Designing a nanobody against an EthD domain-containing protein

The target is an EthD domain-containing protein: MASTTSPNTSQATVLYPNTDASTFDLEYYLKTHMPLVDEHWGPKGLKGWTITKYVTADGNEPKFSIAAVLTWESDAHALDALKSEAAKIVLGDIPKFSNVEPVVMLGSVIAAKGSMS

The starting binder is a nanobody, numbered sequentially along its chain: QVQLQESGGGLVQAGGSLRLSCTVSGRTGVVFYMGWFRQAAGKGREFVAAMNVYEGRTYHTDSVKGRFTISKDSAKNTMYLQMNSLKPEDTAVYYCAHASQMFGPGDPSNYGNWGQGTQVTVSS

Backbone model:
């Protein structure tokens, strides 16, 4: 599988807060929302994504429950996708699976190394 | 280059109402929130209200809940702040702003584009 995380690609990092009142429907997210992301943003330079479910460590709940990292071919592709009408569909779907707004950060990948496992 | 312009400020008696408008011109970048802030004389900028542009959720600071309503008219490219039951404590310069980071609607550091402000004065 080709690496999606190379220097000069761009990433959107999406972190969903974990609070006593937060809810996250993981089944909907993986089976409905992420296919929606692929449909609308795959043709627009989205190279791939990863979804991480954070674990409890030493009895401490993580500050964020779920993270998505979306890798775009370039900064321009990521910015254009976020400004597109498709973004209203994709980001507007968030209330269907999360009762809290995520934190969204954009950045350029400045270094990467291949698989370590 | 995006430009934001507020209008609708003025002098109003306590208990009265005003509707502020924020018009957008020029080319916009990525916008996550459209927001209203205010600054009273000698004080820092205070969050008033914001709207998430993708899913439409709104946020209001506690002191204005039930009195102020944020809304938009996409056809006119205009955001509004309806201010009802105004109090002397609401006297301030009101600014509209766009946030390019989705990092909390109430933090002014997340807003990269600001209007020039419109004065609202509420007399007792």
């Amino acid at each position: 599988m080709a690496s999606t995380t190379s220097p000069n690609t761009s990433q959107a990092t999406v972190l969903y807060p974990n609070t006593d009142a937060s809810t996250f429907d993981l089944e909907y997210y993986l089976k409905t929302h992420m296919p929606l992301v692929d449909e609308h943003w795959g043709p627009k330079g989205l190279k791939g994504w990863t979804i991480t479910k954070y674990v409890t460590a030493d009895g401490n709940e993580p500050k964020f429950s779920i993270a998505a990292v979306l890798t775009w071919e370039s900064d321009a592709h990521a910015l254009d996708a976020l400004k597109s009408e498709a973004a209203k569909i994709v980001l507007g779907d968030i209330p269907k699976f999360s009762n809290v707004e995520p934190v969204v950060m954009l950045g350029s990948v400045i270094a990467a190394k291949g698989s370590m496992s | 280059q995006v430009q934001l312009q507020e209008s609708g400020g003025g002098l109003v008696q306590a208990g009265g109402s005003l509707r502020l408008s924020c018009t957008v011109s020029g080319r916009t970048g990525v916008v996550f929130y459209m927001g209203w802030f205010r600054q009273a004389a000698g004080k820092g900028r205070e969050f008033v209200a914001a709207m998430n542009v993708y899913e439409g959720r709104t946020y209001h600071t506690d002191s204005v809940k039930g009195r102020f309503t944020i809304s938009k008219d996409s056809a006119k490219n205009t955001m509004y702040l309806q201010m009802n039951s105004l109090k002397p404590e609401d006297t301030a310069v009101y600014y509209c702003a766009h946030a390019s980071q989705m990092f909390g609607p109430g933090d002014p550091s997340n807003y990269g584009n600001w209007g020039q402000g419109t004065q609202v004065t509420v007399s007792s």

All structures and binding effects described here are computed rather than measured.

1. Does Gly29Phe in the binder's CDR1 damage binding to the target? It does; predicted binding suffers greatly. Gly29 only grazes the target's Lys83, and with phenylalanine there the binder can no longer be placed reliably. The loop may need glycine's small size or backbone freedom. The starting design remains the template, the best design so far on which each candidate is built.

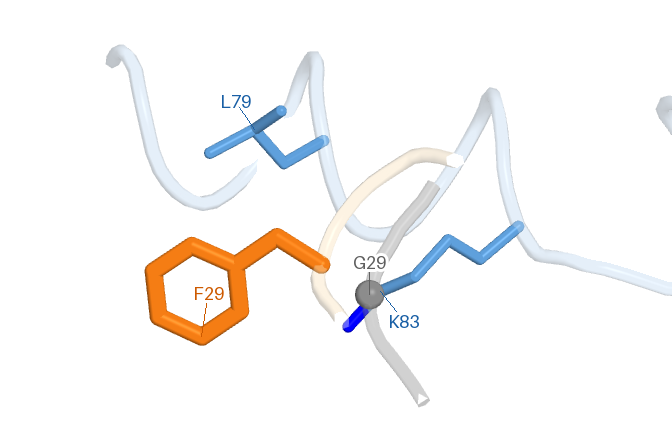
Gly29Phe is shown with the old side chain in gray, the new one in orange, and target residues Leu79 and Lys83 in blue. Dashes in these pictures mark polar contacts in a single prediction; some don't hold up in repeat predictions, and the text doesn't count them.

2. Suppose Tyr54Phe is introduced into CDR2: what happens to binding? It is predicted to weaken. Tyr54 hydrogen-bonds to the backbone of the target's Leu82 and rests against its helical residues Ala87, Lys88 and Leu91. Phenylalanine keeps the Ala87 and Leu91 contacts but loses Lys88 and the hydrogen bond, suggesting that the hydroxyl helps anchor the ring. Tyrosine stays.

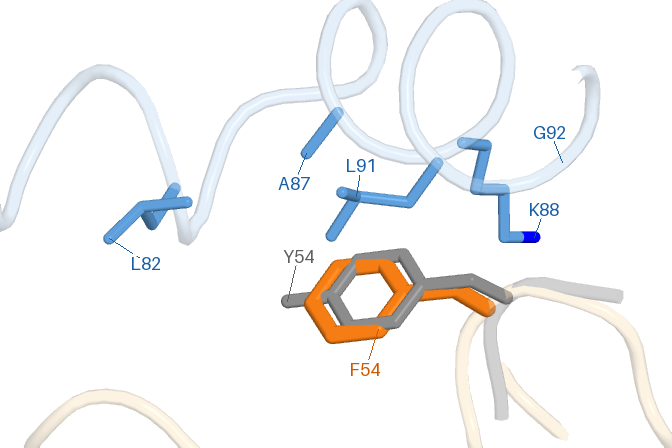
Tyr54Phe is shown with target residues Leu82, Ala87, Lys88 and Leu91.

3. Can you tell whether Tyr54Ile/Arg57Gln, both in CDR2, affects binding? It seems to: modelled binding weakens sharply. In the template, Tyr54 bonds to the target's Leu82, while Arg57 skims target Pro95 and the loop from Ser98 to Glu101. The candidate gives up an aromatic ring, a hydroxyl and a positive charge, and finds no convincing fit. Neither change can be blamed alone, and both are dropped.

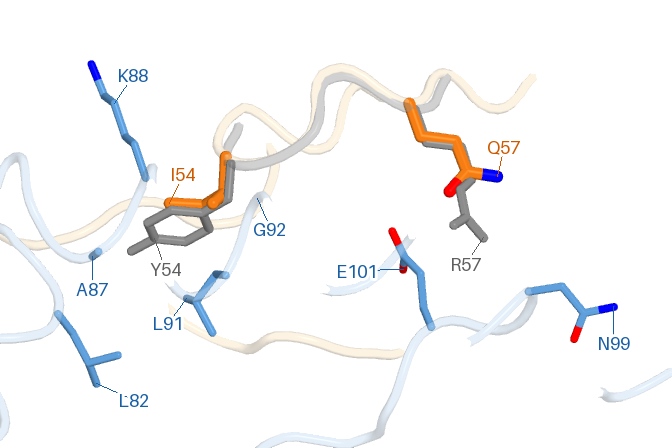
Tyr54Ile/Arg57Gln is laid onto the template's pose, near target residues including Leu82, Leu91 and Glu101.

4. Is the interaction likely to be reinforced by Tyr33Arg/Tyr59Arg, in CDR1 and CDR2? No, it is predicted to be undermined. Both tyrosines hydrogen-bond to the target's Glu101. Arg33 forms a salt bridge there instead, and binder Arg57 gains a hydrogen bond to the backbone of target Ser98, but Arg59 makes no lasting contact. The new bonds apparently do not repay what the pair removes, so the template stands.

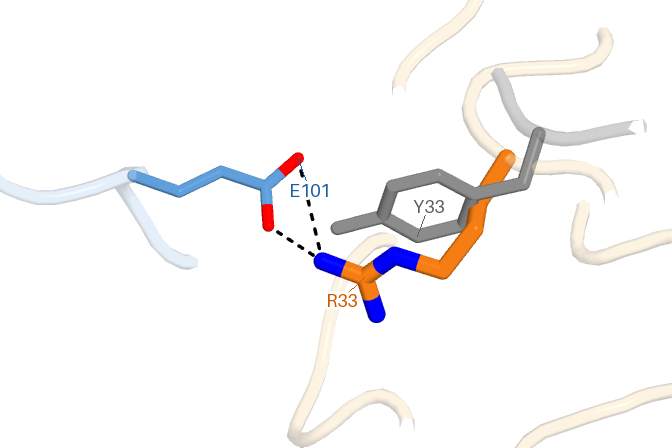
Tyr33Arg is shown with the target's Glu101.

5. Does Asn52Tyr/Tyr54Gln in CDR2 harm binding? It does; computed binding falls steeply. Asn52 normally hydrogen-bonds to target Glu101, and Tyr54 to target Leu82, but this candidate has no trustworthy bound structure. A ring at 52 may crowd the site, and glutamine at 54 may offer too little nonpolar surface, though the two effects cannot be separated. The pair is discarded.

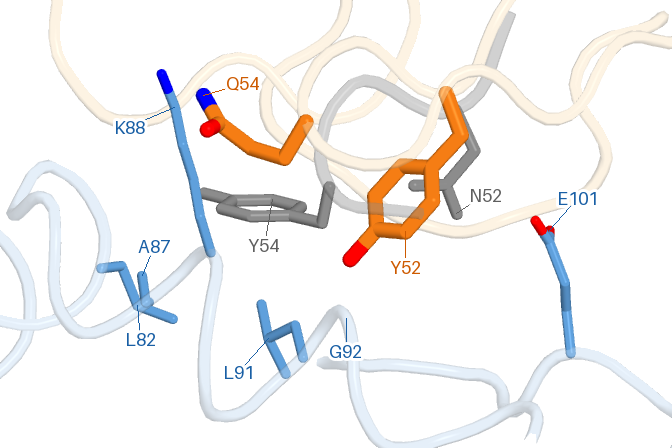
Asn52Tyr/Tyr54Gln is laid onto the template's pose, near target residues including Leu82, Leu91 and Glu101.

6. If Phe32Leu is made in CDR1, what becomes of binding? It is expected to weaken greatly. Phe32 lies against Val104 on a target strand, and with leucine the binder's placement becomes uncertain. Both side chains are hydrophobic, so the ring's size or flat shape probably matters, either for that contact or for supporting the loop. Phe32 is retained.

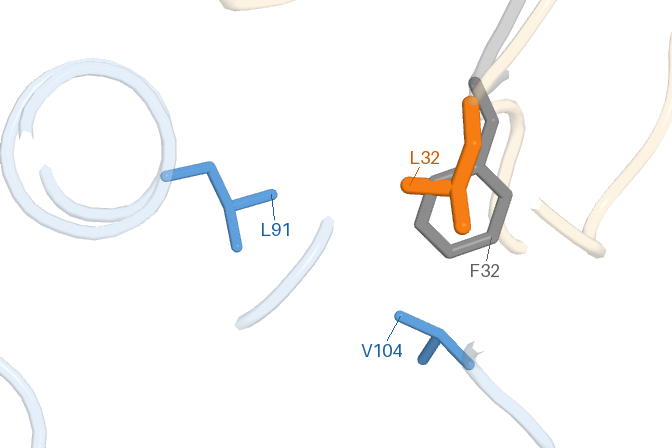
Phe32Leu is shown with target residues Leu91 and Val104.

7. Does Tyr59Phe/Phe103Ser, in CDR2 and CDR3, affect how the binder binds? It seems to: predicted binding improves. Binder residue 59 trades its hydrogen bond to target Glu101 for packing against it. Binder Phe103 leans on target Val103 and Met105, whereas Ser103 only brushes Val103, and binder Met102 loses its packing against Glu101. These mostly lost contacts do not explain the gain, and neither change can take sole credit. This candidate becomes the template.

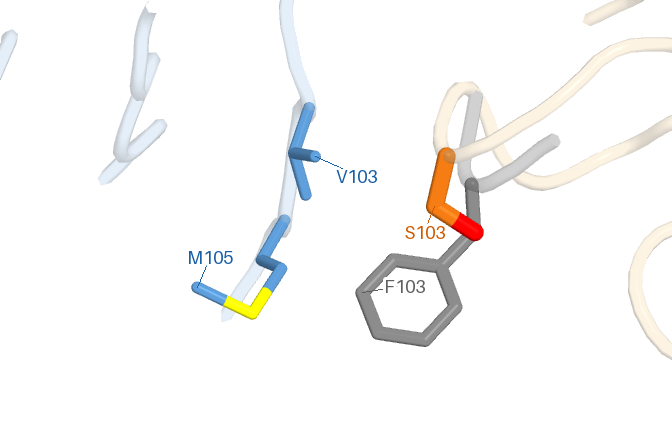
Phe103Ser is shown with target residues Val103 and Met105.

8. Is Tyr33Phe/Phe59Trp, in CDR1 and CDR2, likely to strengthen the interaction? No, the prediction is much weaker binding. Tyr33 donates a hydrogen bond to target Glu101, and Phe59 sits against the same residue. Removing the hydroxyl from one and enlarging the other leaves no dependable fit, perhaps through the lost bond, crowding or both. Neither change is kept.

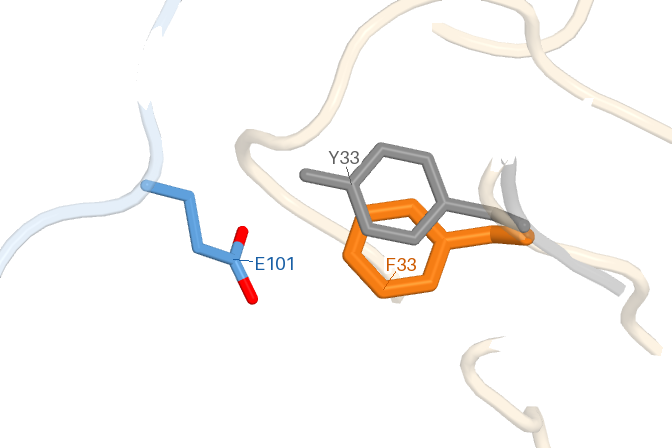
Tyr33Phe is shown with the target's Glu101.

9. Does Arg57Lys in CDR2 damage binding? It does, and severely, according to the prediction. In the current template, Arg57 forms a salt bridge with target Glu101. Lysine preserves the charge, yet no credible complex emerges. Arginine's longer reach and its flat guanidinium group, well suited to pairing with a carboxylate, may be what this position needs. Arg57 stays.

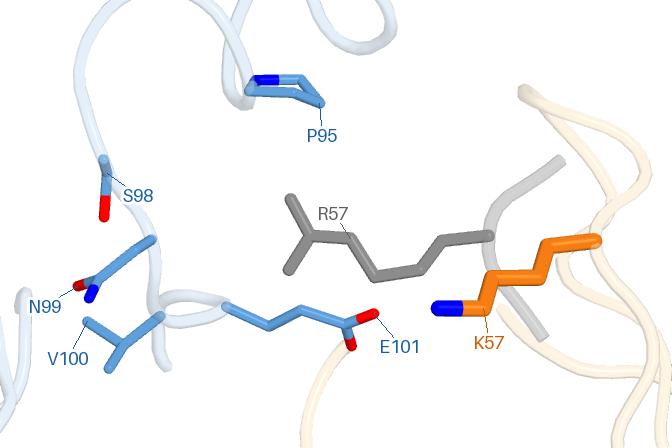
Arg57Lys is shown with target residues Pro95 and Ser98 through Glu101.

10. Suppose Val30Tyr is introduced into CDR1: how does binding respond? It is predicted to weaken drastically. Val30 nestles against the target's helical residues Leu79, Leu82 and Lys83, while the tyrosine candidate cannot be positioned with confidence. A patch that suits a compact nonpolar side chain probably has little room for a long ring with a polar tip. Valine is kept.

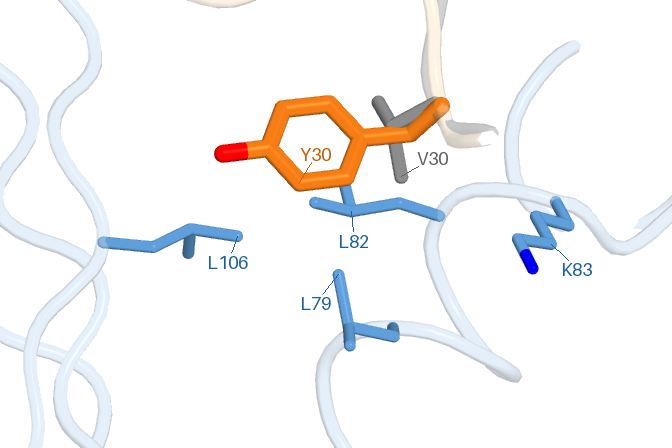
Val30Tyr is shown with target residues Leu79, Leu82, Lys83 and Leu106.

11. Can you tell whether Gly106Leu in CDR3 makes a difference? It seems to: modelled binding weakens. Neither glycine nor leucine here touches the target consistently, so direct contacts offer no explanation. Leucine may disturb a loop shape that glycine permits. The template is unchanged.

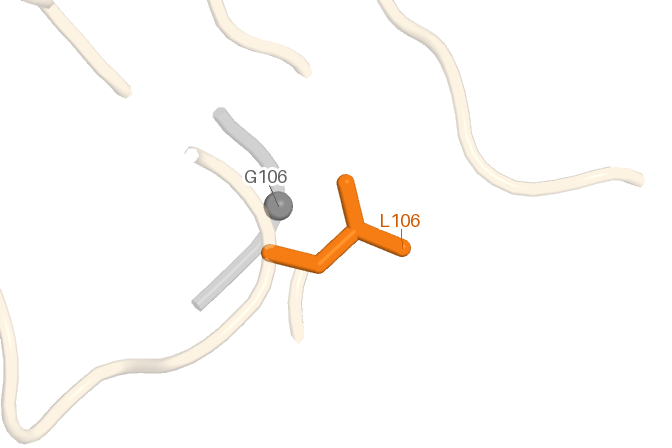
Gly106Leu is shown, with no target residue close enough to be drawn.

12. Is the interaction likely to be reinforced by Tyr54Met in CDR2? No, it is predicted to be badly undermined. Tyr54 bonds to the target's Leu82 backbone and lies against Ala87 and Leu91; with methionine, no reliable arrangement is found. A flexible hydrophobic chain appears to be a poor substitute for a rigid ring bearing a hydroxyl. The change is dropped.

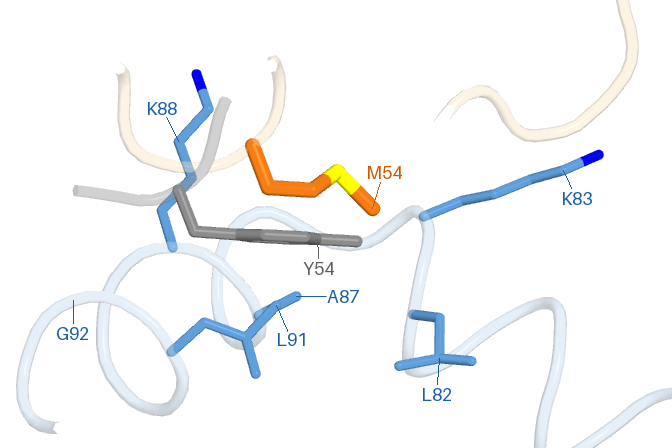
Tyr54Met is shown with target residues including Leu82, Ala87 and Leu91.

13. Does Thr28Arg/Asn52Ala, in CDR1 and CDR2, impair binding? It does; computed binding suffers heavily. Thr28 has only glancing contact with target Lys83, while Asn52 hydrogen-bonds to target Glu101. The candidate's position on the target is unresolved. Alanine cannot make that bond, and arginine might be repelled by Lys83, so either could contribute. Both are set aside.

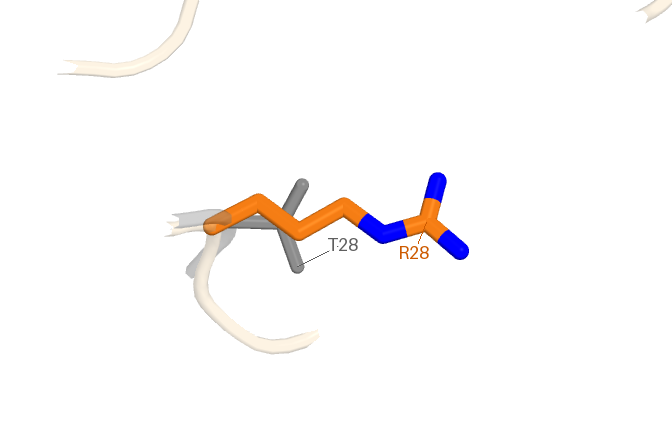
Thr28Arg is laid onto the template's pose, with no target residue close enough to be drawn.

14. What happens to binding if Asn110Asp is made in CDR3? It is expected to improve. Neither residue holds a steady contact with the target, but binder Met102 regains its packing against target Glu101. The added negative charge may act indirectly by adjusting how CDR3 sits, although the contacts do not establish this. Asn110Asp joins Tyr59Phe/Phe103Ser in the template.

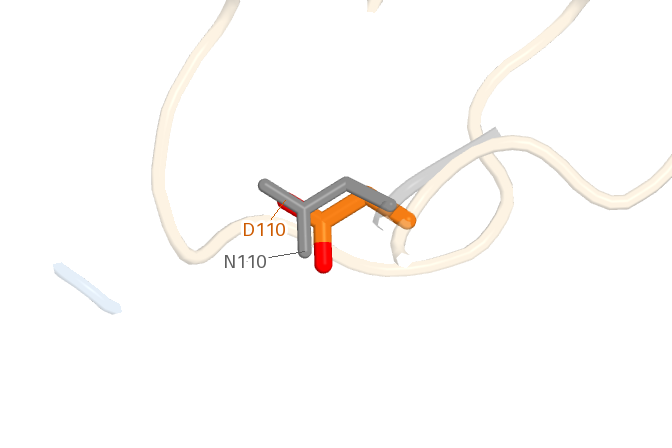
Asn110Asp is shown, with no target residue close enough to be drawn.

15. Does Thr28Asp/Glu55Phe, in CDR1 and CDR2, affect binding? It doesn't appear to; the prediction is about the same. Binder residue 28 just brushes target Lys83 either way. Glu55 touches target Gly92 and Pro95 but puts a negative charge near Glu101. Phenylalanine removes that charge, keeps both contacts and adds packing against Ile94 and Glu101. The changes may offset each other, or each may do little. Neither is carried forward.

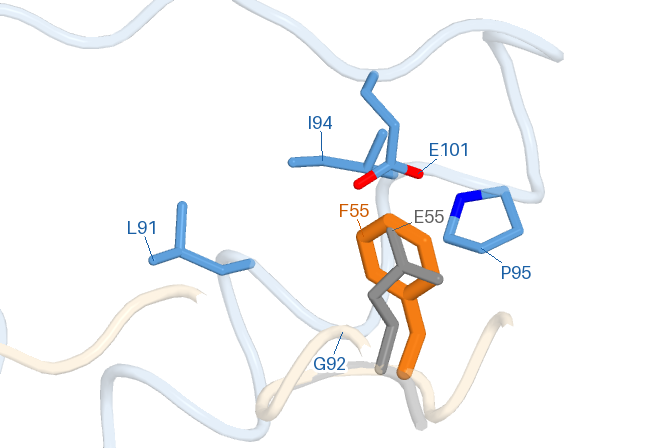
Glu55Phe is shown with target residues including Gly92, Ile94, Pro95 and Glu101.

16. Is Tyr54Phe in CDR2 likely to reinforce the interaction on the updated template? No, predicted binding is far weaker. The ring again keeps target Ala87 and Leu91 while losing Lys88 and the bond to Leu82. This time binder Glu55 also loses its packing against target Pro95, as does binder Met102 against target Glu101. The hydroxyl may therefore help seat the wider interface, and Tyr54 stays.

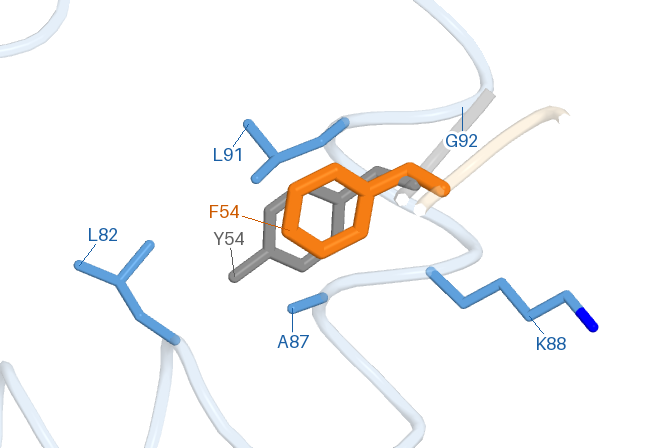
Tyr54Phe is shown with target residues Leu82, Ala87, Lys88, Leu91 and Gly92.

17. Does Glu55Tyr in CDR2 damage binding? It doesn't; predicted binding improves. Tyrosine keeps the contacts with target Gly92 and Pro95, adds packing against Ile94 and Glu101, and replaces the like-charge encounter with Glu101 by a hydrogen bond. Phenylalanine cannot make that bond, which may explain the difference from candidate 15, though Thr28Asp clouds the comparison. The change is kept.

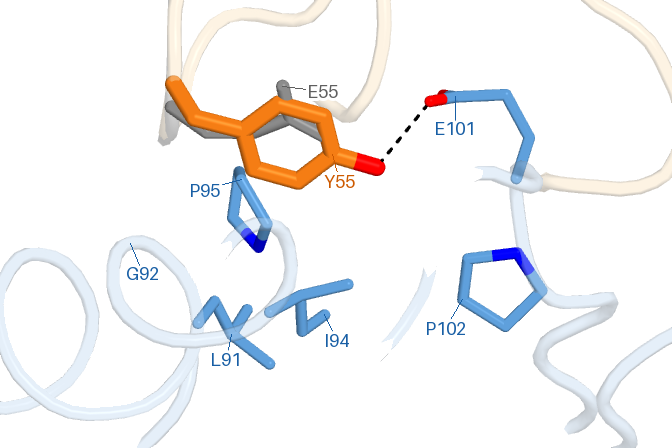
Glu55Tyr is shown with target residues including Gly92, Ile94, Pro95 and Glu101.

The best design overall carries Glu55Tyr/Tyr59Phe/Phe103Ser/Asn110Asp. Its interface is modelled with confidence, and it is predicted to bind far better than the starting nanobody.

Its sequence is: QVQLQESGGGLVQAGGSLRLSCTVSGRTGVVFYMGWFRQAAGKGREFVAAMNVYYGRTFHTDSVKGRFTISKDSAKNTMYLQMNSLKPEDTAVYYCAHASQMSGPGDPSDYGNWGQGTQVTVSS

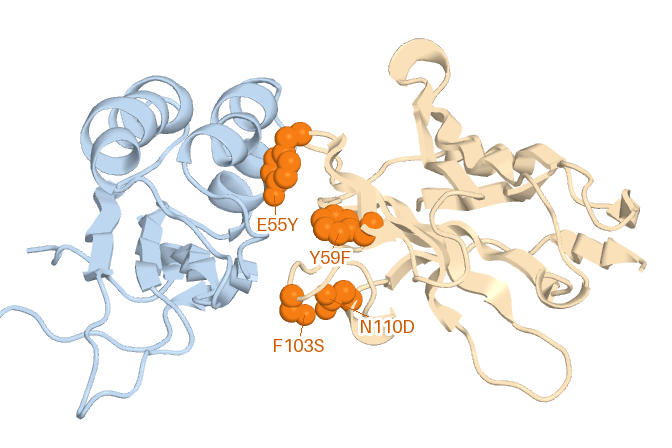
The final complex is shown with the target in pale blue, the binder in pale orange, and the side chains that differ from the start as orange spheres.

The predictions favor a binder that surrounds the target's Glu101 with hydrogen-bond donors and aromatic rings. Binder Tyr33, Asn52 and Tyr55 supply hydrogen bonds, Arg57 supplies a salt bridge, and Phe59 lies alongside. Against the target's helices, they favor a compact valine at binder position 30 and a tyrosine at 54, whose hydroxyl reaches the Leu82 backbone. At the target's strand, binder Phe32 and Met102 cover Val104, with Met102 also bonding to it backbone to backbone. Away from direct contact, aspartate is preferred to asparagine at binder position 110.

The predictions argue against bulk in place of the binder's Gly29, Val30 or Gly106, and against arginines at 33 and 59 together. A negative charge at 55, beside the target's Glu101, is probably best avoided too. Even mild-looking swaps such as Phe32Leu, Tyr54Phe and Arg57Lys are predicted to cost binding, which suggests that this target needs particular shapes and hydrogen-bond geometry as well as matching charge and hydrophobicity.